A tryptophan on a helix of the target, a polymerase nucleotidyl transferase domain-containing protein from the Patescibacteria group, was the landmark of this binding site. The site also held phenylalanines, aliphatic side chains and several acidic residues.

Target sequence: MTKGQINEQMNYWKISGERNWKATERVPKKIEKKITDYIRILRADKLPIREVILFGSYAKGKQREYSDIDLCVISPKFKDPFDAMQYLWVKRADDNTPTIEPVGFSLKDFKEGSALIKEIKRTGVRIM

Starting minibinder: YNLNMSDNPLENLKFAQRAKKAIIDARRAIAAYGPGHPKAKLTPEEFDELEARLRAFYKEFVSQ

Folding the sequences together gives this model.
């Protein structure tokens, strides 16, 4: 590995420090696994994923024992946010608690914003 | 079934998600057990109407 390759790898770790939600240890490992498995399911279904944001209780570190896992998924394939929510809900692996409670937006809607989207952006932690 | 929007967008999201889950579960019960099952108390047409109302609420909510 060259000196330049080592510096790029070290810079990647520094840049991803806050964005590496797994390394913050604010999220229990069981929750990390559920999120990672869910994203794998979405990718296996060929959903192009632009961004995934963890928000709500787990993002703020205020979770309780049965707190739901709030995820926002941004995809160019999403049009109607109600249909996006339905698709994401059906793709969950199981109903075991804590459950993933997804919301989905197109890139356009996420950029335009709303009270909900503003709250997600303000409090959320980017997973991807 | 009058749905009043809260000032808290996360509460509105949770309501919409729980309502959608209830509709999905009821439709699955109809598919699995047939109409007349305790979880399938509404006709497909009644579920379509309920879903249409929920979609209208969600569209208004997420655009604000």
């Amino acid at each position: 590995m060259t000196k330049g390759q080592i510096n790029e790898q070290m810079n990647y770790w520094k840049i991803s420090g806050e964005r590496n939600w797994k390394a913050t240890e604010r999220v229990p490992k069981k929750i990390e696994k559920k999120i990672t498995d869910y994203i794998r399911i979405l990718r296996a279904d060929k959903l192009p994923i632009r961004e995934v944001i963890l928000f709500g209780s787990y993002a703020k570190g205020k979770q309780r024992e049965y707190s739901d896992i709030d995820l926002c998924v941004i995809s160019p394939k999403f049009k109607d946010p109600f249909d996006a929510m339905q698709y994401l809900w059906v793709k969950r692996a199981d109903d075991n608690t804590p459950t993933i409670e997804p919301v989905g937006f197109s890139l356009k809607d996420f950029k335009e914003g709303s009270a909900l989207i503003k709250e997600i952006k303000r409090t959320g932690v980017r997973i991807m | 079934y009058n749905l009043n929007m809260s000032d808290n967008p996360l509460e509105n999201l949770k309501f919409a998600q729980r309502a959608k889950k209830a509709i999905i579960d009821a439709r699955r019960a109809i598919a699995a057990y047939g109409p007349g099952h305790p979880k399938a108390k509404l006709t497909p047409e009644e579920f379509d109407e309920l879903e249409a109302r929920l979609r209208a609420f969600y569209k208004e909510f997420v655009s604000q």

All structures and binding effects described here were computed, and none was tested in an experiment.

The 64-residue binder met the target with two helices. The first ran from the target's Leu116 and Phe55 to that tryptophan, Trp89, and the second lay along the target's Pro81 and Phe82. Each trial introduced mutations into the best binder so far, called the reference, and was compared with it.

Trial 1, Leu13Trp/Gln64Tyr, made predicted binding much weaker. Binder Leu13 had nestled against the target's Phe55, Val103 and Leu116, and the terminal Gln64 had shared a backbone hydrogen bond with target Ala115. The variant could not be placed reliably on the target. Tryptophan may have been too large for the leucine's space, though its effect was not isolated.

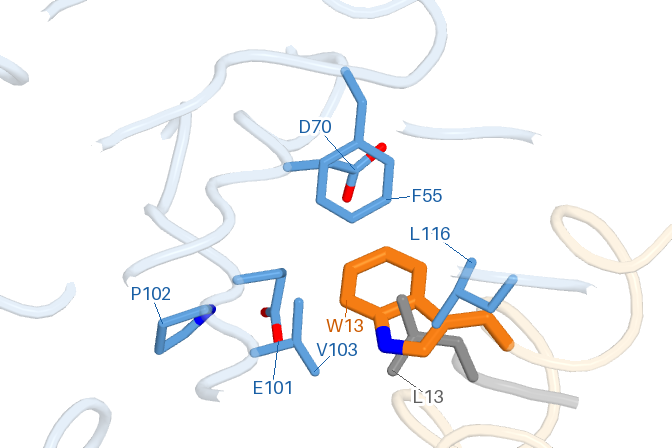
Leu13Trp, with the old side chain in gray, the new one in orange and target residues including Phe55, Val103 and Leu116 in blue. Dashes in these pictures mark polar contacts in a single prediction; the text counts only contacts that most of the models share.

In trial 2, Leu10Phe/Leu13Gly/Phe61Leu, computed binding went down sharply. All three original side chains had made packing contacts, Leu10 with the target's Phe55 and Glu119, Leu13 with its nonpolar patch, and Phe61 with target Leu116. No dependable complex emerged. Glycine removes the side chain and tends to destabilize helices, which made it a plausible contributor.

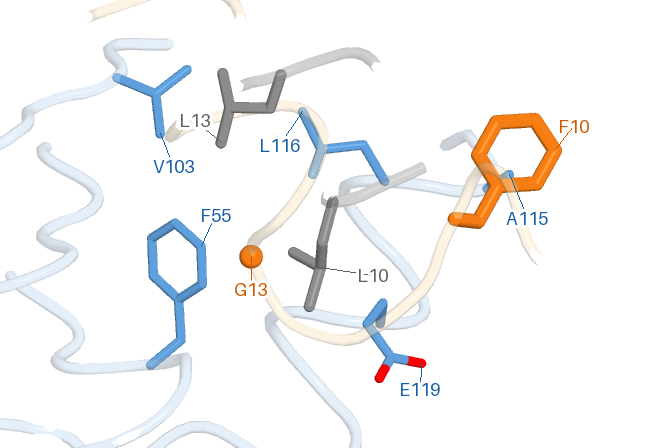
Leu13Gly and Leu10Phe laid onto the reference pose, near target Phe55, Val103, Leu116 and Glu119.

Ala16Ile/Glu51Asn/Tyr58Glu, trial 3, was predicted to bind far more weakly. Binder Ala16 had only grazed target Met85, Glu51 had leaned on target Phe82, and Tyr58 had covered both of those residues and Pro81. The new arrangement was uncertain, but putting a carboxylate where an aromatic ring had covered nonpolar surface was probably costly.

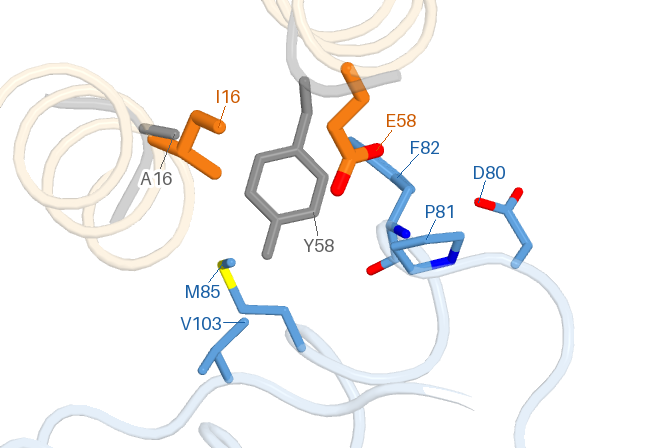
Tyr58Glu and Ala16Ile beside the target's Pro81, Phe82 and Met85.

With Lys14Tyr/Gln17Leu/Leu54Tyr in trial 4, predicted affinity decreased greatly. Binder Lys14 had formed salt bridges with target Asp70 and Glu101, whereas tyrosine packed and hydrogen-bonded only with Asp70. Leu17 gave up glutamine's contact with target Trp89 and its hydrogen bonds to the backbone of Glu101 and Pro102. Tyr54 reached target Met85 as well as Phe82, but the lost polar contacts may have outweighed that gain.

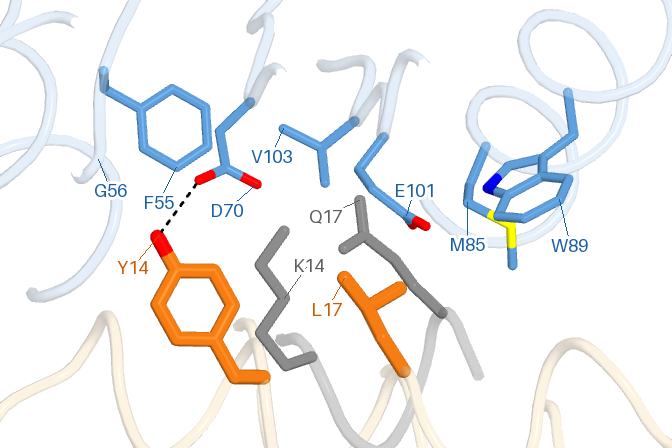
Gln17Leu and Lys14Tyr with target Asp70, Trp89 and Glu101.

Trial 5, Gln17His/Arg55Val, was inferior by the score. Histidine preserved much of the glutamine's role against the target's Trp89, Glu101 and Pro102. Valine still touched target Phe82 but could not replace arginine's salt bridges to Asp80 and Asp83. That loss was a likely factor, along with reduced packing by binder Leu13.

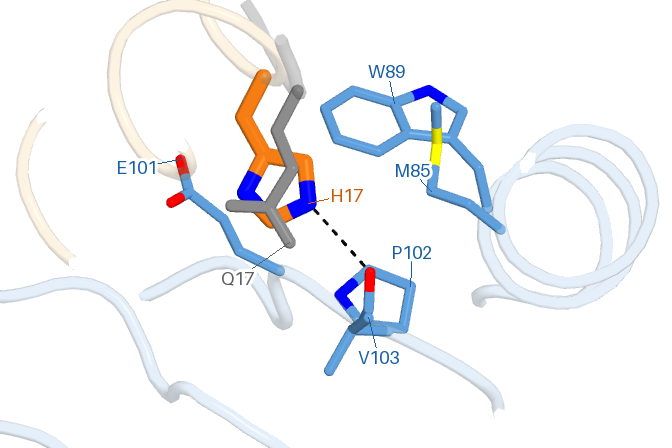
Gln17His among the target's Trp89, Glu101 and Pro102.

For Pro9Met/Ile24Arg, trial 6, predicted binding was far weaker. On the binder's first helix, Pro9 had rested on target Ala115 and Leu116, and Ile24 on Trp89. The variant had no trustworthy placement, so any explanation was tentative. Arginine may have been unwelcome near the target's positively charged Arg92.

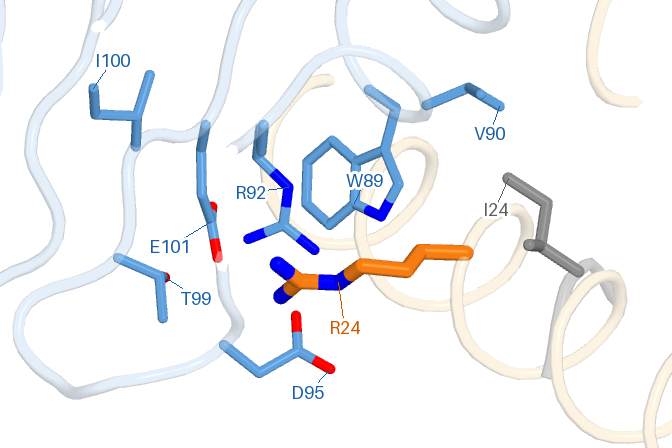
Ile24Arg laid onto the reference pose, near target Trp89, Val90, Arg92 and Asp95.

Trial 7 introduced Pro9Leu/Glu51Leu/Phe61Tyr, and computed binding went down. Leu9 kept target Ala115 but lost Leu116, Leu51 scarcely reached target Phe82, and Tyr61 held no lasting contact. Binder Leu10 also lost its packing, and Lys14 its salt bridge to target Glu101, suggesting that the start of the first helix had loosened.

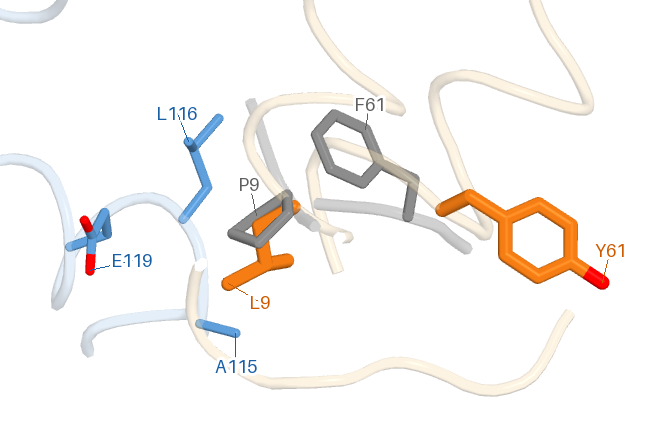
Pro9Leu and Phe61Tyr beside target Ala115, Leu116 and Glu119.

Arg28Lys/Arg55Tyr decreased predicted affinity in trial 8. Binder position 28 lost an already marginal contact with target Val90. Tyr55 packed against the target's Asp80 and Phe82 and hydrogen-bonded to Asp80, but the salt bridges disappeared, as did binder Gln64's backbone bond. Together with trial 5, this suggested that the acidic pair preferred a positive partner.

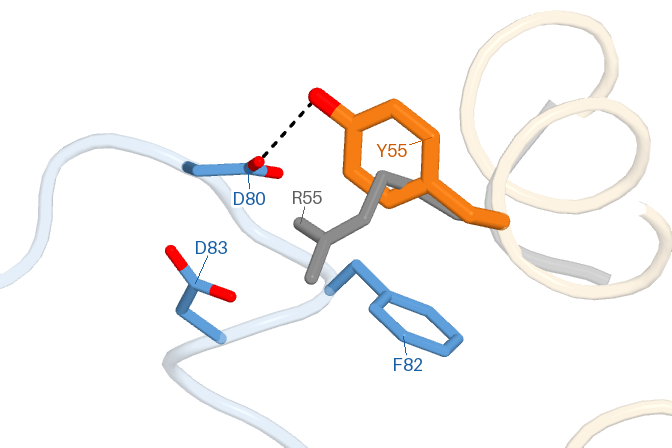
Arg55Tyr with the target's Asp80, Phe82 and Asp83.

Trial 9, Leu54Met/Phe61Tyr/Val62Phe, was far inferior by the score. These second-helix positions had met the target at Phe82, at Leu116, and at Pro81 and Phe105, respectively. The modeled complex was too uncertain to yield new contacts. Adjacent aromatic rings at 61 and 62 might have crowded this end of the interface.

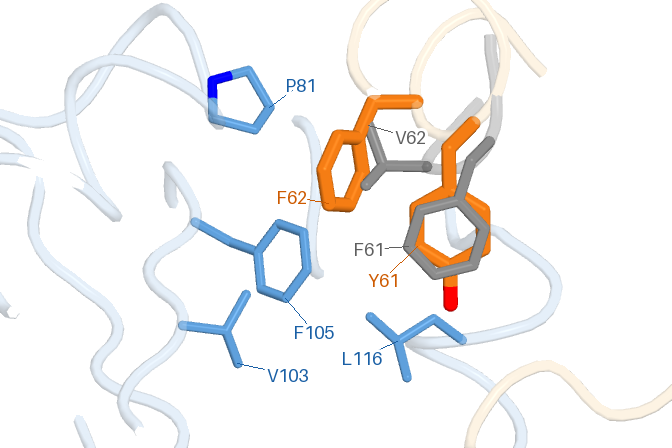
Val62Phe and Phe61Tyr near target Pro81, Phe105 and Leu116.

With Leu13Phe/Lys21Ala/Arg28Phe in trial 10, computed binding went down steeply. The mutations enlarged the side chain facing target Phe55, Val103 and Leu116, shortened one that had lain on Trp89, and put a ring near Val90. No credible binding mode resulted. As in trial 1, an aromatic residue at 13 was suspect, but again it came with other changes.

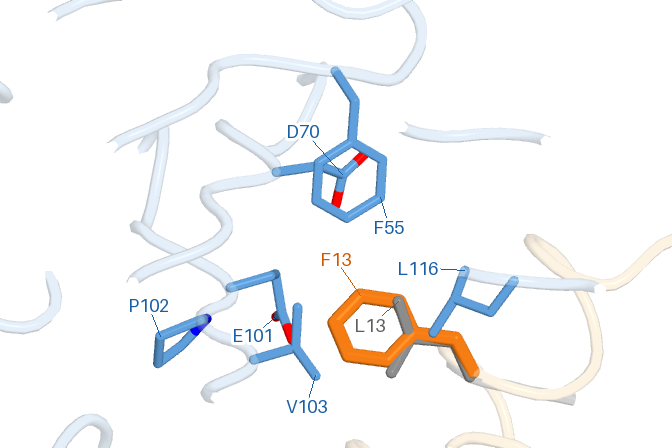
Leu13Phe among the target's Phe55, Val103 and Leu116.

Trial 11, Lys20Leu/Phe61Val, was predicted to bind much more tightly. Binder Lys20 had stretched across the target's Phe82, Met85 and Gln86, hydrogen-bonding to the last. Leucine lost that bond but kept the packing and added Trp89, while Val61 only brushed target Leu116. Binder Lys21 gained a salt bridge to target Asp95, although it also approached Arg92, and binder Arg28 hydrogen-bonded to the backbone of target Val90. Binder Gln17 let go of target Glu101. Replacing a charge with a hydrocarbon in largely nonpolar surroundings was the likeliest benefit, though neither mutation was tested alone. Both were carried forward in the new reference.

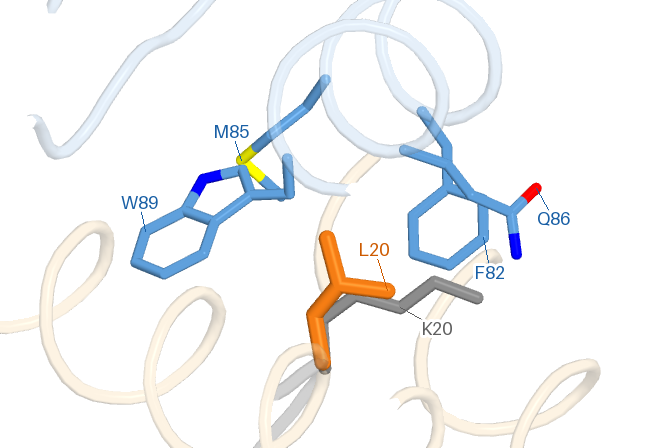
Lys20Leu with target Phe82, Met85, Gln86 and Trp89.

In trial 12, Pro9Asn/Arg28Gly/Val62Ser, predicted binding was weaker. Asn9 made only glancing contact with target Ala115 and Leu116, and its neighbor Leu10 came away from target Phe55 and Glu119. Glycine lost the hydrogen bond to target Val90. Ser62 retained valine's contacts, so the visible losses lay along the first helix.

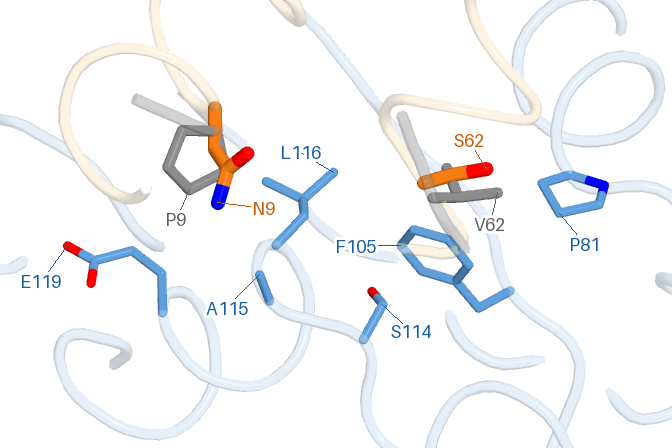
Val62Ser and Pro9Asn near the target's Pro81, Phe105, Ala115 and Leu116.

Asp25Thr/Arg28Tyr, trial 13, was inferior by the score. Threonine removed a negative charge close to target Asp95, which would ordinarily be expected to help. Tyrosine, however, merely skimmed target Val90, where arginine had bonded to the backbone. That bond may have been worth more than the relief from repulsion.

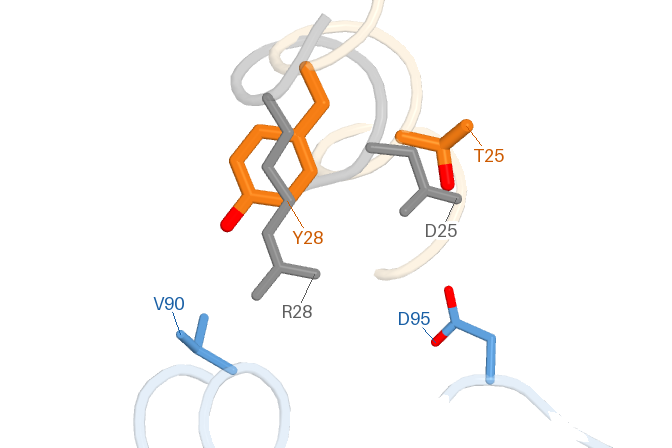
Arg28Tyr and Asp25Thr beside target Val90 and Asp95.

Trial 14 made the mutations Leu20Val/Ile24Leu, and predicted affinity decreased sharply. Val20 touched the target's Phe82 and Met85 but fell short of Gln86 and Trp89, both of which Leu24 contacted. Binder Gln17 also left Trp89, and Lys21 lost its salt bridge. Even conservative exchanges could apparently upset the fit around the tryptophan, perhaps because valine is shorter than leucine and less suited to a helix.

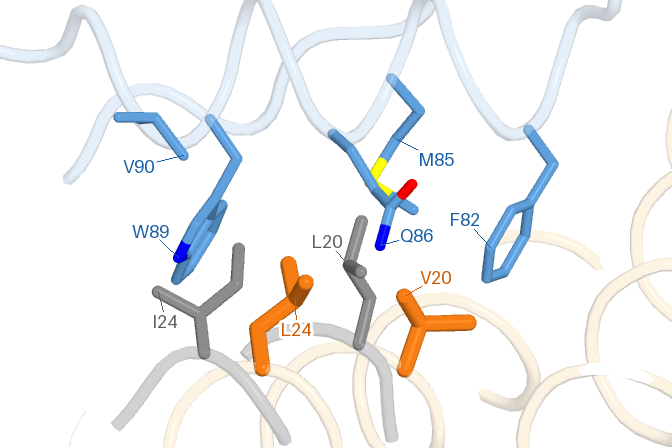
Leu20Val and Ile24Leu with target Phe82, Met85, Gln86 and Trp89.

Leu13Met/Tyr58Met/Val62Asn was predicted to bind more weakly in trial 15. Met13 lost target Phe55, while Met58 reached the same partners as tyrosine. Asn62 stayed against the target's Pro81 and Phe105 without the backbone hydrogen bond to Ser114. Binder Gln17 regained target Glu101, but thinner packing at 13 and a polar amide on nonpolar surface may have counted for more.

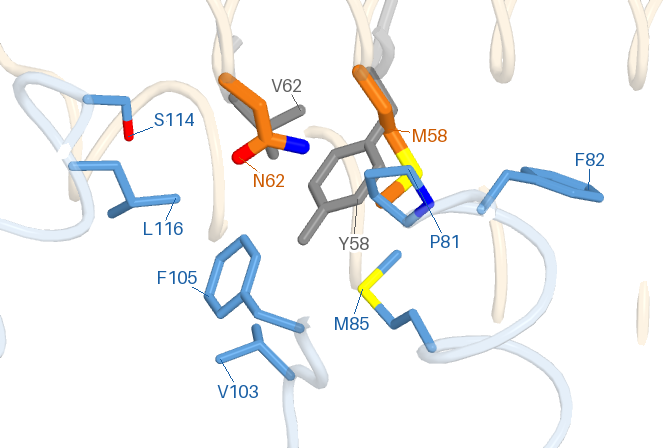
Tyr58Met and Val62Asn near the target's Pro81, Phe82, Met85 and Phe105.

With Leu10Met/Phe47Ala/Val62Leu in trial 16, computed binding went up. Met10 kept the contacts with target Phe55 and Glu119, and position 47 had no stable target contact before or after. Leu62 lost the backbone bond to target Ser114 but extended its packing from Pro81 and Phe105 to Leu116. Meanwhile, binder Leu20 slipped off target Phe82. Broader nonpolar coverage at 62 was a reasonable explanation, though the other mutations could have contributed. All three entered the reference.

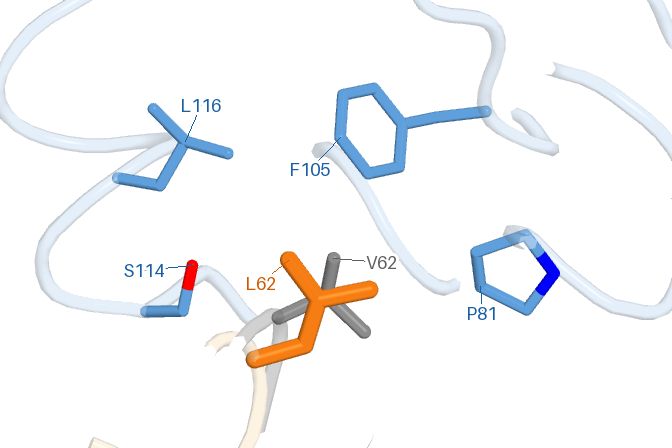
Val62Leu with target Pro81, Phe105, Ser114 and Leu116.

Trial 17, Gln17Met/Glu51His, left predicted affinity about the same. Methionine stayed on target Trp89 and traded the hydrogen bond to the Pro102 backbone for packing against Glu101 and Pro102. Histidine, like glutamate, touched target Phe82 and hydrogen-bonded to Gln86. Packing could seemingly stand in for the bond at 17, provided the side chain reached the target, as leucine in trial 4 hardly had. The reference was retained.

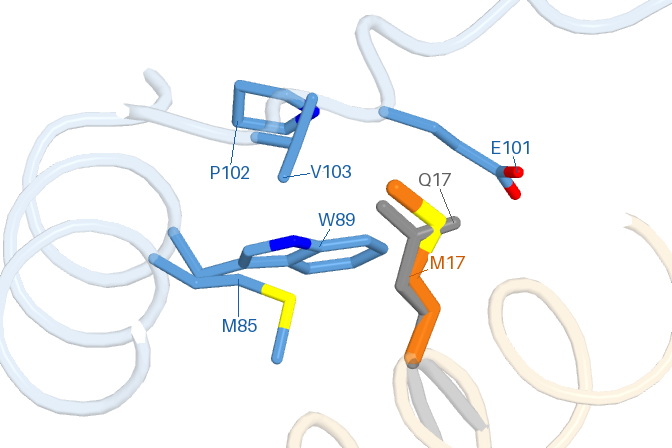
Gln17Met among the target's Trp89, Glu101 and Pro102.

In trial 18, Leu13Met/Lys14Leu/Leu20Asn, predicted binding was weaker. Met13 again lost target Phe55, and Leu14 forfeited the salt bridges to target Asp70 and Glu101. Asn20 hydrogen-bonded to target Gln86 but set a polar group against Met85 and Trp89, and binder Lys21 lost its pairing with target Asp95. Any of these changes could have offset the hydrogen bonds that binder Gln17 gained.

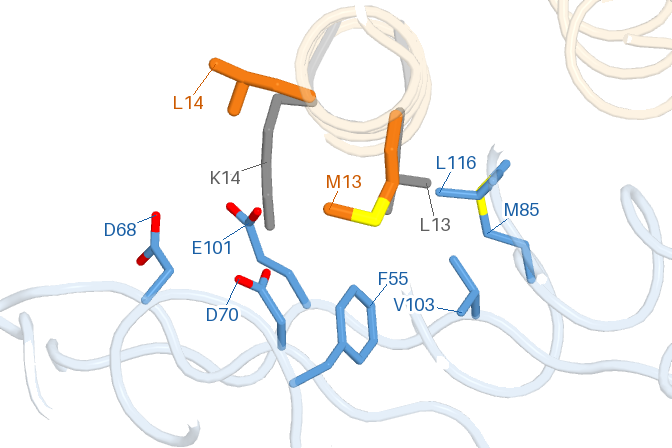
Leu13Met and Lys14Leu near target Phe55, Asp70, Glu101 and Leu116.

The best design overall came from trial 16 and differed from the start by Leu10Met/Lys20Leu/Phe47Ala/Phe61Val/Val62Leu. Its interface was modeled with confidence, and its predicted binding was much stronger than that of the starting binder.

Final sequence: YNLNMSDNPMENLKFAQRALKAIIDARRAIAAYGPGHPKAKLTPEEADELEARLRAFYKEVLSQ

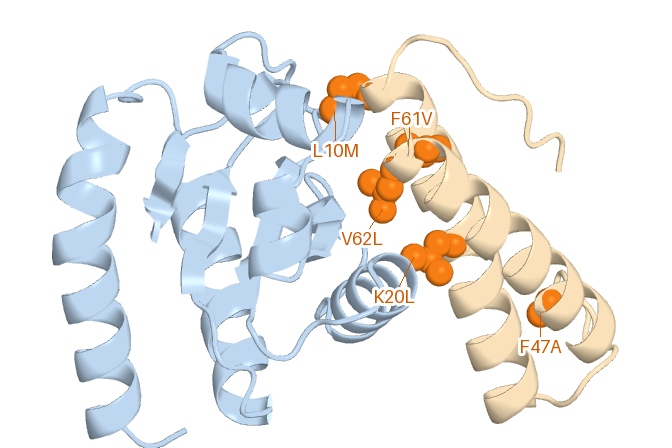
The final complex, with the target in pale blue, the binder in pale orange and the side chains that differ from the start as orange spheres.

The predictions favored a binder that covered the target's nonpolar surface with closely fitting side chains, although mutations always came in groups and each positional preference remained an inference. On the first helix, this meant leucine at 20 and isoleucine at 24 around target Trp89, with glutamine or methionine at 17. It also meant leucine at 13 against target Phe55, Val103 and Leu116, preceded by proline at 9 and methionine or leucine at 10. On the second helix, the favored residues were tyrosine at 58 and leucine at 54 over target Phe82, and leucine at 62 spanning target Pro81, Phe105 and Leu116. Phenylalanine appeared dispensable at 47 and 61.

Around that core, the predictions favored long, positive side chains: binder Lys14 facing target Asp70 and Glu101, Arg55 facing target Asp80 and Asp83, Lys21 near target Asp95, and Arg28 reaching the backbone of target Val90. The changes to avoid, judging by the variants that scored lower, were aromatic rings, glycine or methionine at 13, a charged, polar or shorter residue at 20, an acid at 58, a polar or aromatic residue at 62, and loss of the positive charge at 14 or 55.